# Tuning a nanobody against a RelE/ParE family toxin

The starting design is a nanobody (VHH) modelled against a type II toxin-antitoxin system RelE/ParE family toxin from Nostoc sp. All structures and binding effects here are computed rather than measured, so they may be mistaken.

Target sequence: MRLVFLELAVSDLASIRDYIGNANPSAAREVATRLQQIIKKLLVMPNIGKPGRVFGTRELVTPPIGKTVYVVVYGVQDTHLEILRILPGMRDIDRILDEADIDQE

Starting nanobody: QVQLQESGGGLVQAGGSLRLSCAASGSIYSPVEMGWYRQAPGKEREFVAGITLRGKTKYADSVKGRFTISRDNDTVYLQMNSLKPEDTAVYYCAAKQLVNLRKRSEFAYWGQGTQVTVSS

Computed backbone of the complex, before any changes:
């Protein structure tokens, strides 16, 4: 089974690394390493996440890494595991889903 | 990716009702938002109604009180009551997935459209 990071997941990782790295570059590297280690466990144990708030996805809530908990949103395909998003904090997905971002003008 | 199949369009007398349906398929992930746009000949496509996974709805001012959007899993419905000739248009289903959520509200997937014609 292959591990695939989708475009927004790559962007999410970069944002996390940049946010932390502006103040603490060594902490940013540690968070990235720890996140990669946790995500690699999904290849062996794809069901350790919960069914996600978006049907068809799963969500893995990480242990705290520093002060922050991360939610890894992923999907299990036939031949690969896709990482859709990597969001800091439990409420970012709720905020995304609660905002009907429909442009009326 | 996501395929959208509209149905329910047709010809109706002014004051009448129609119900549009749109089913999403082709992805294991449910759309986080689905909606309807319409386009009359010679005019720009305009927003009609939208609904999120959690049931939050939005309506264009021109249809508020007459149209009702609803959603059952990956199928969205538009109940259109008190139809007017100015509602005549091709109605397009639209969908957005979690991987397509950006700062700007943009629907990534579109149906082929269904014609609604309201005769006076």
């Amino acid at each position: 089974m292959r591990l695939v990071f989708l475009e927004l997941a790559v962007s999410d990782l970069a944002s996390i690394r940049d946010y932390i790295g502006n103040a603490n570059p060594s902490a940013a590297r540690e968070v990235a390493t720890r996140l990669q280690q946790i995500i690699k466990k999904l290849l062996v144990m794809p069901n350790i996440g919960k069914p996600g708030r978006v049907f068809g996805t799963r969500e893995l809530v990480t242990p705290p890494i520093g002060k922050t908990v991360y939610v890894v949103v992923y999907g299990v395909q036939d031949t690969h595991l896709e990482i859709l998003r990597i969001l800091p904090g439990m409420r970012d997905i709720d905020r995304i889903l609660d905002e009907a971002d429909i442009d009326q003008e | 990716q996501v395929q959208l199949q509209e149905s329910g369009g047709g010809l109706v007398q002014a004051g009448g009702s129609l119900r549009l349906s749109c089913a999403a398929s082709g992805s294991i992930y449910s759309p986080v938002e689905m909606g309807w746009y319409r386009q009359a000949p010679g005019k720009e496509r305009e927003f009609v109604a939208g609904i999120t996974l959690r049931g939050k709805t939005k309506y264009a001012d021109s249809v508020k009180g007459r149209f009702t959007i609803s959603r059952d899993n990956d199928t969205v419905y538009l109940q259109m009551n008190s139809l007017k000739p100015e509602d005549t248009a091709v109605y397009y289903c639209a969908a957005k997935q979690l991987v397509n959520l950006r700062k700007r509200s943009e629907f990534a997937y579109w149906g082929q459209g269904t014609q609604v014609t309201v005769s006076s």

Numbering runs sequentially along each chain, with no antibody scheme applied.

In CDR1, the binder's Y29 lies against the target's G56, T57, G75 and L84 and hydrogen bonds to E82, while S30 makes a backbone hydrogen bond with target F55. In CDR2, the binder's R54 forms salt bridges with D94 and D98 on a target helix. CDR3 reaches target L6, L84, R85 and I96. The target's acidic C-terminal tail runs past the binder's E33, F47 and F107.

## 1. Y29→I and R54→L

This variant is predicted to bind far more weakly than the starting design. It has no reliable pose, so the new contacts are unknown. Isoleucine lacks the ring and hydroxyl that Y29 presents to the target, and leucine cannot replace the salt bridges from R54 to target D94 and D98. Either loss could be responsible.

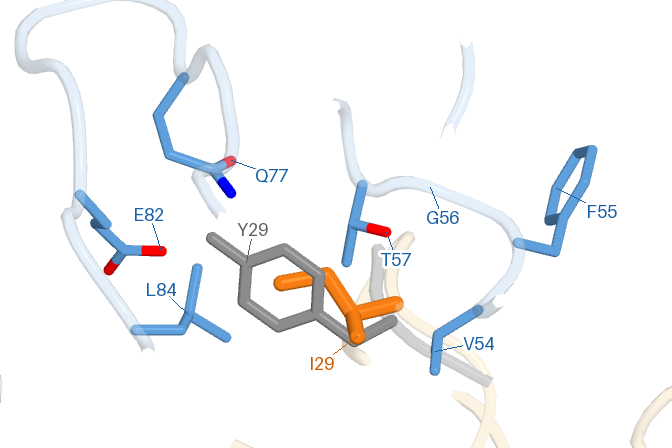
Y29→I near target G56, T57, E82 and L84, with the old side chain gray, the new one orange and target residues blue. Here and below, any dashes link polar atoms that lie close in one sampled model; the description keeps to bonds found in a majority of the models.

## 2. E33→T and L101→P

Computed binding goes down. The binder's E33 originally touches target A100 and I102, and L101 in CDR3 touches target I96, but the variant cannot be placed with confidence. Threonine has less reach than glutamate and proline restricts the backbone, so either might disturb the fit.

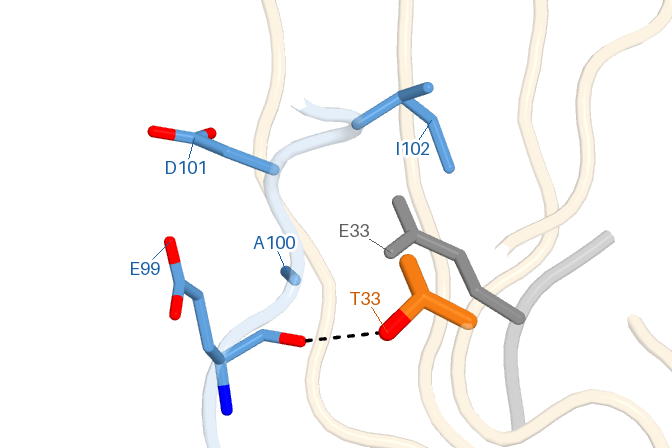
E33→T beside target A100, D101 and I102.

## 3. V32→I

Predicted binding is about the same. Both side chains at this CDR1 position rest on target V54 and L97, so this hydrophobic patch seems to accept an extra carbon without rewarding it. Elsewhere, the binder's Y37 gains a hydrogen bond to the tail's backbone and K96 loses one. Valine stays.

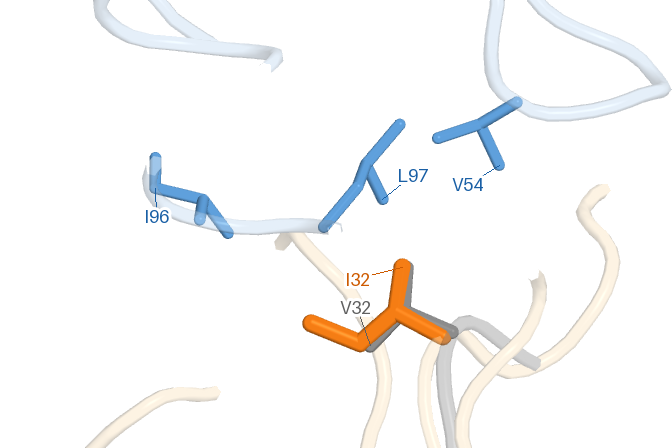
V32→I with target V54, I96 and L97.

## 4. I28→F

This mutation is expected to hurt. The binder's I28 sits in CDR1 against target Q77, and with phenylalanine there the complex has no dependable pose. A rigid ring may be too bulky here, though there are no new contacts to confirm that.

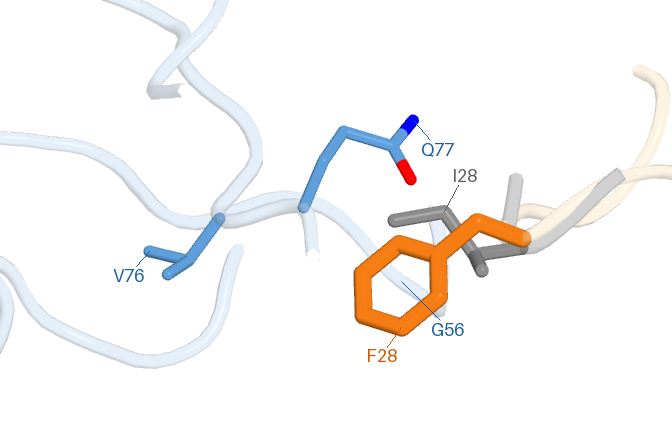
I28→F near target G56, V76 and Q77, with the variant overlaid on the earlier design's pose.

## 5. Y59→I

Computed binding is essentially unchanged. Neither residue at this CDR2 position keeps in contact with the target, which probably explains the indifference. Tyrosine is retained.

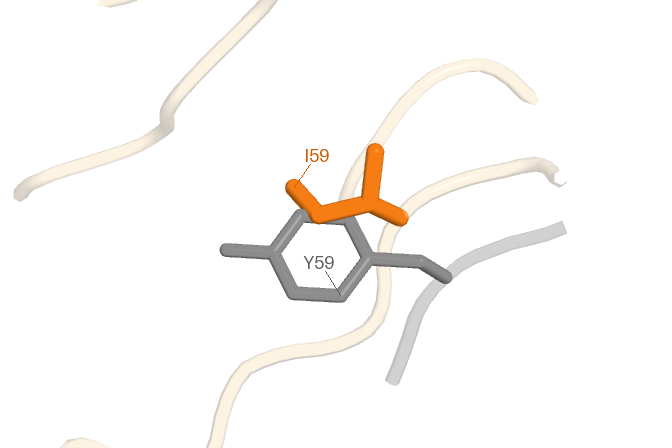
Y59→I, with no target residue near enough to draw.

## 6. I28→T and E33→L

The pair is predicted to make little difference. T28 touches target G56 instead of Q77, and the binder's Y29 picks up a hydrogen bond to Q77. L33 keeps the contact with target I102 but gives up A100.

Along the tail, the binder's Y37 and T52 gain contacts while K96 and F107 lose theirs. These trades may cancel out, and the starting design remains the best design so far.

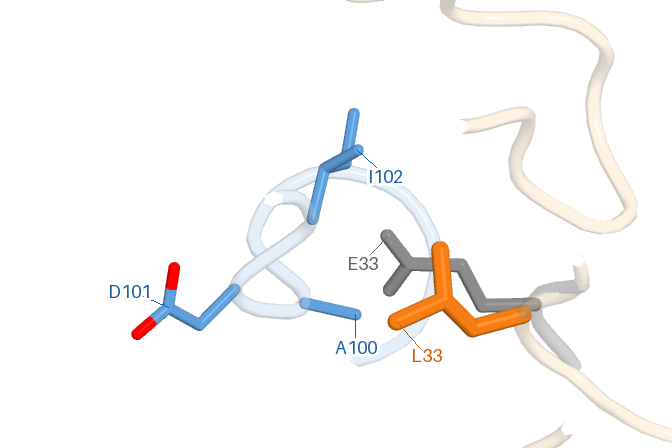
E33→L beside target A100, D101 and I102.

## 7. Y29→V and F107→M

Computed binding falls sharply, and no trustworthy pose emerges. Valine is too small to span the target surface that Y29 covers, and it cannot hydrogen bond to E82. Methionine also replaces the CDR3 ring that touches target I102. Suspicion falls on position 29, as in variant 1, but the mutation is again not isolated.

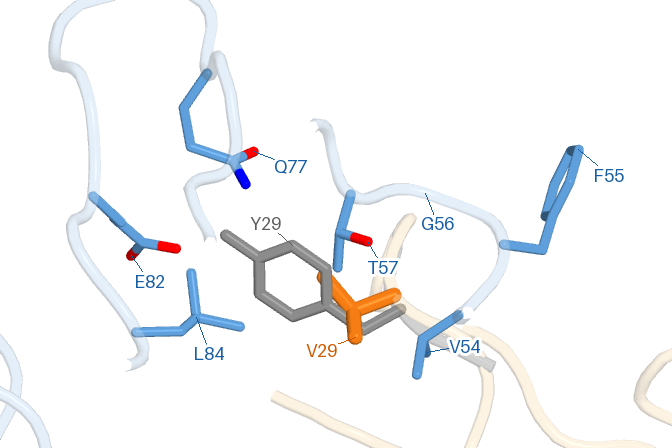
Y29→V near target G56, T57, E82 and L84.

## 8. S30→F and L98→N

This variant is predicted to bind much more weakly, and its position on the target is uncertain. The binder's S30 pairs backbone to backbone with target F55, a close approach that a large ring could obstruct. In CDR3, L98 lies against target R85, and asparagine would make that contact surface smaller and polar. The two effects cannot be separated.

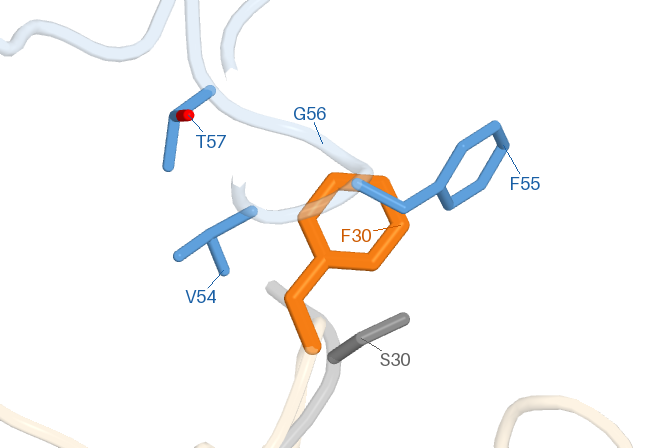
S30→F near target V54, F55, G56 and T57, with the variant superimposed on the earlier design's pose.

## 9. L101→R and S105→G

No clear change in binding is predicted. The binder's residue 101 moves from target I96 to L8, while residue 105 goes from grazing target D103 to grazing Q104 and E105. The binder's K58 gains a salt bridge with D103, and Y37 gains a hydrogen bond to the tail as K96 loses one. The interface seems to rearrange without net benefit, and neither mutation is kept.

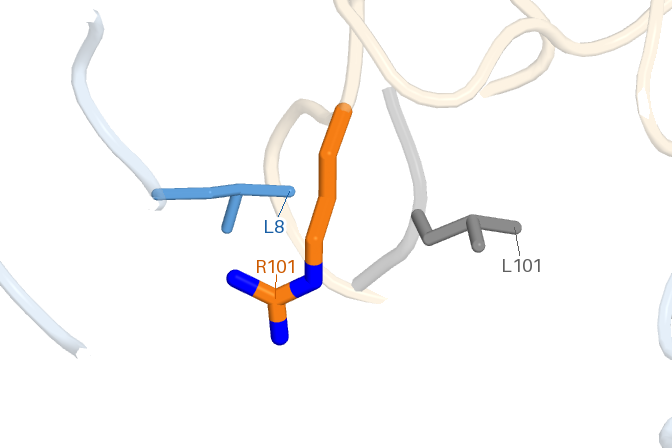
L101→R near target L8, with the old binder overlaid on the new pose.

## 10. K56→R

Computed binding holds about level. In CDR2, lysine touches target A100, whereas arginine hydrogen bonds to the backbone of D98. The binder's R54 also loses some packing against D94. The positive charge is preserved and one contact replaces another, which may be why little changes. Lysine stays.

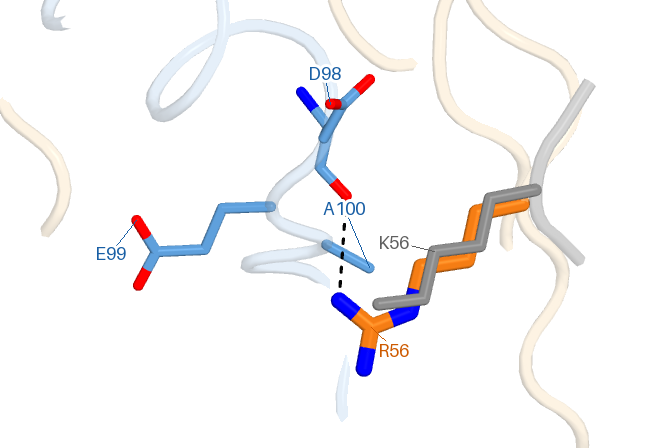
K56→R with target D98, E99 and A100.

## 11. E33→L and L53→M

Together these are predicted to bind more tightly, making this the best design so far. In CDR2, leucine touches only target V54, while the longer, more flexible methionine reaches L97 too. L33 rests on target I102 and removes a negative charge from beside the acidic tail.

The binder's S30 now nestles against target F55, K58 meets D103 and Y37 hydrogen bonds to the backbone of Q104, while K96 and F107 lose their tail contacts. E33→L gave no predicted gain alongside I28→T, which points toward M53, but neither mutation is tested alone. Both carry forward.

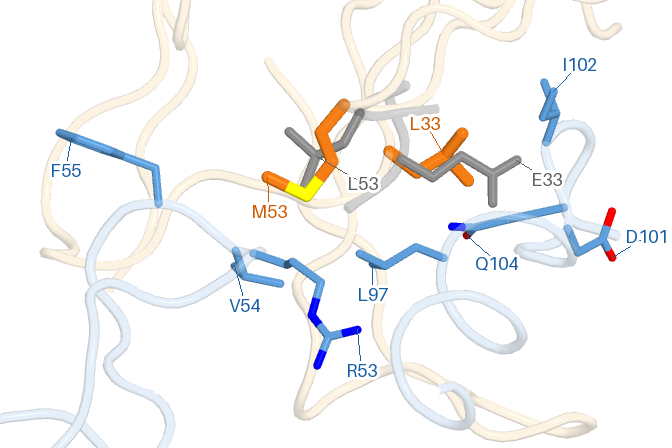
E33→L and L53→M with target V54, L97, D101 and I102.

## 12. Y29→F and V99→F

Against the updated design, computed binding drops steeply, with no credible pose. F29 retains the ring but lacks the hydroxyl that bonds to target E82. In CDR3, phenylalanine puts much more bulk where V99 meets target L84.

Both Y29 and V99 touch L84, so the mutations affect neighbouring parts of the site. The hydroxyl may matter, but crowding by F99 is also plausible.

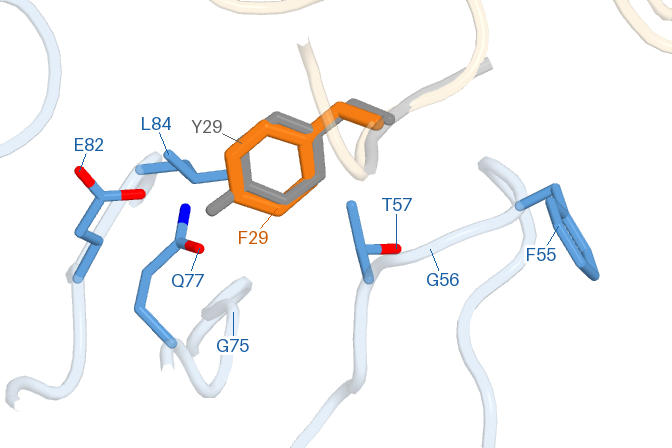
Y29→F near target G56, G75, E82 and L84.

## 13. T52→N

This mutation is expected to help, and it joins the best design so far. At this stage, T52 in CDR2 leans on target I102. Asparagine instead hydrogen bonds to the backbone of target L97, near the end of the helix. Backbone carbonyls at a helix end often lack partners, so an amide plausibly suits the spot.

The binder's L33 adds contacts with target A100 and D101, and K58 forms a salt bridge with D101. Binder R54 is no longer close to the like-charged target R53, although it loses packing on D94, and Y37 loses its bond to Q104.

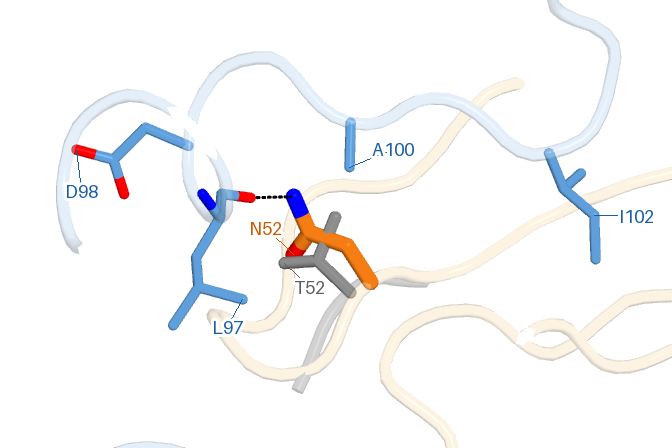
T52→N with target L97, D98, A100 and I102.

## 14. V99→S and R102→Y

Computed binding goes up, and both CDR3 mutations are kept. The binder's R102 sits near target R85, a potentially repulsive pairing. Tyrosine removes that charge, lies against target L8 and hydrogen bonds to E7. S99 still touches target L84, as valine does.

Elsewhere, the binder's N52 extends its hydrogen bonding to the backbone of target D98 and A100, and L98 reaches V73. Y102 offers the more obvious explanation, but its share of the gain is not isolated.

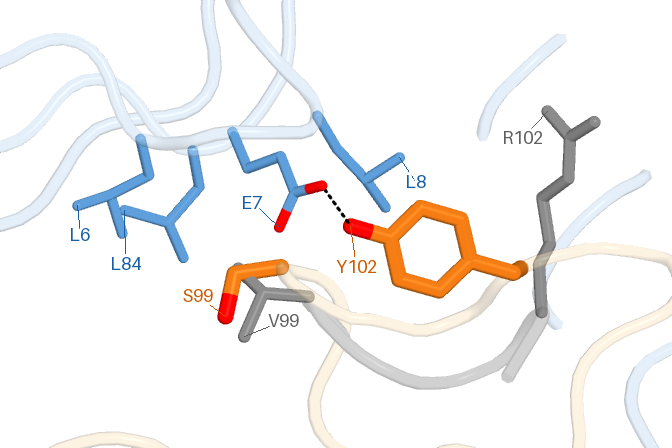
V99→S and R102→Y with target L6, E7, L8 and L84.

## 15. P31→F and V32→I

This CDR1 pair is predicted to bind more weakly and is dropped. Neither residue at position 31 makes a lasting target contact. I32 keeps target L97 but loses V54. The binder's I28, F47 and L101 also lose contacts, while F107 regains target I102.

V32→I alone was neutral in the starting design, so the loss of proline may be altering the loop's shape. That inference is tentative, since the surrounding design has changed.

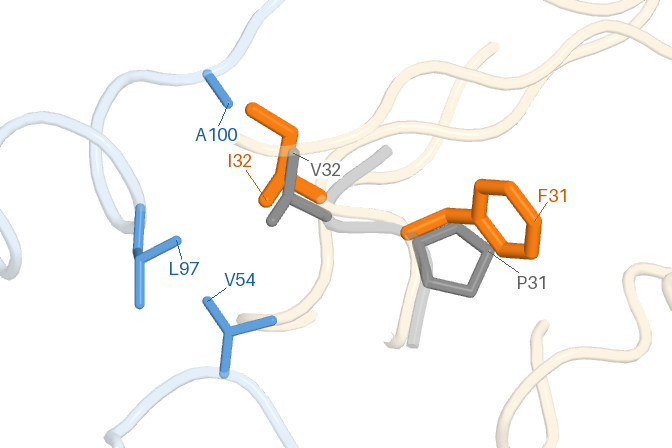
P31→F and V32→I with target V54, L97 and A100.

## 16. L101→M

Computed binding goes down. In the best design so far, the binder's L101 rests on target A100, whereas methionine only brushes L8. The binder's F47 loses its contact with target D103 and K58 its salt bridge there, although L98 gains a backbone hydrogen bond to R85. Methionine may hold the tail less well in this design, so leucine stays.

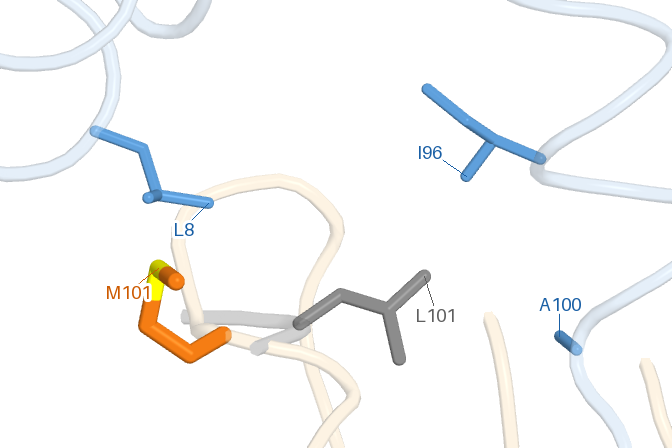
L101→M with target L8, I96 and A100.

## 17. L101→I

Isoleucine is predicted to bind more tightly and becomes part of the best design so far. It touches target A100 just as leucine does, and the only other change is that the binder's L98 loses target V73. The contacts do not explain the gain. Branching nearer the backbone might give a subtly better fit.

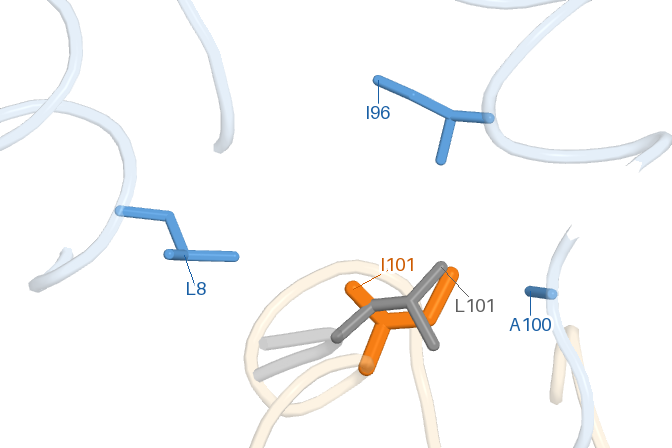
L101→I with target L8, I96 and A100.

## 18. I101→V

This small mutation is expected to hurt a great deal, so isoleucine is retained. Valine touches target I96 instead of A100. The binder's N52 and K96 lose hydrogen bonds to the backbone of A100 and I102, respectively, and K56 loses its salt bridge with D101. New contacts from Y37, K58 and L98 apparently do not compensate.

Valine branches as isoleucine does, so branching alone is not enough. Reaching A100 may help hold the tail in place in this design.

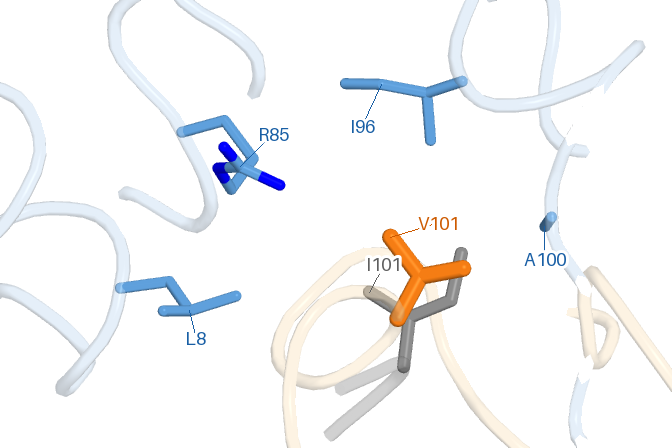
I101→V with target L8, R85, I96 and A100.

## What the predictions favor for this target

The overall best is variant 17, which carries E33→L, T52→N, L53→M, V99→S, L101→I and R102→Y. It has a confidently modelled interface and is predicted to bind far more tightly than the starting design.

Final nanobody: QVQLQESGGGLVQAGGSLRLSCAASGSIYSPVLMGWYRQAPGKEREFVAGINMRGKTKYADSVKGRFTISRDNDTVYLQMNSLKPEDTAVYYCAAKQLSNIYKRSEFAYWGQGTQVTVSS

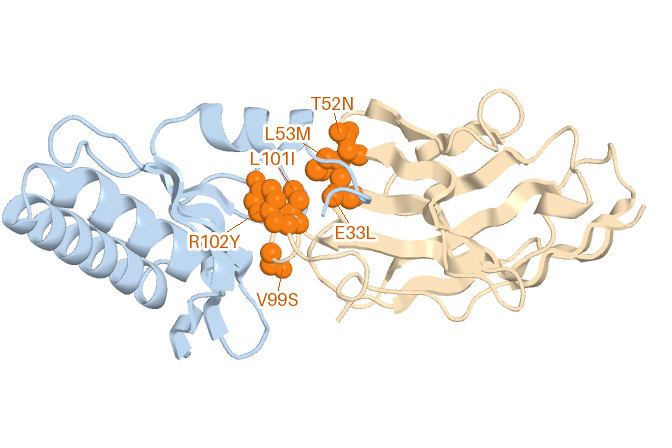
The final complex, with the target pale blue, the binder pale orange and side chains that differ from the start as orange spheres.

In CDR1, the predictions favor keeping Y29 against target G56, T57, G75, E82 and L84, with S30 paired to the backbone of F55. Every variant replacing either has much weaker computed binding, though each carries a second mutation. The target's V54 and L97 suit aliphatic side chains such as the binder's V32 and M53.

The target's helix end and acidic tail favor hydrogen bond donors and positive charge. The binder's N52 engages the backbone there, while R54, K56 and K58 pair with target D94, D98, D101 and D103. Hydrophobic L33 and F47 cover target I102.

In CDR3, the favored arrangement has L98 against target L84, R85 and I93, isoleucine at 101 against A100, and an uncharged aromatic residue at 102 against L8. The single mutations most clearly supported are T52→N and L101→I.

The predictions argue against phenylalanine at binder position 28 and methionine or valine at 101. On less direct evidence, they also discourage bulky rings at 30, 31 and 99, proline at 101, and a positive charge at 102 facing the target's R85.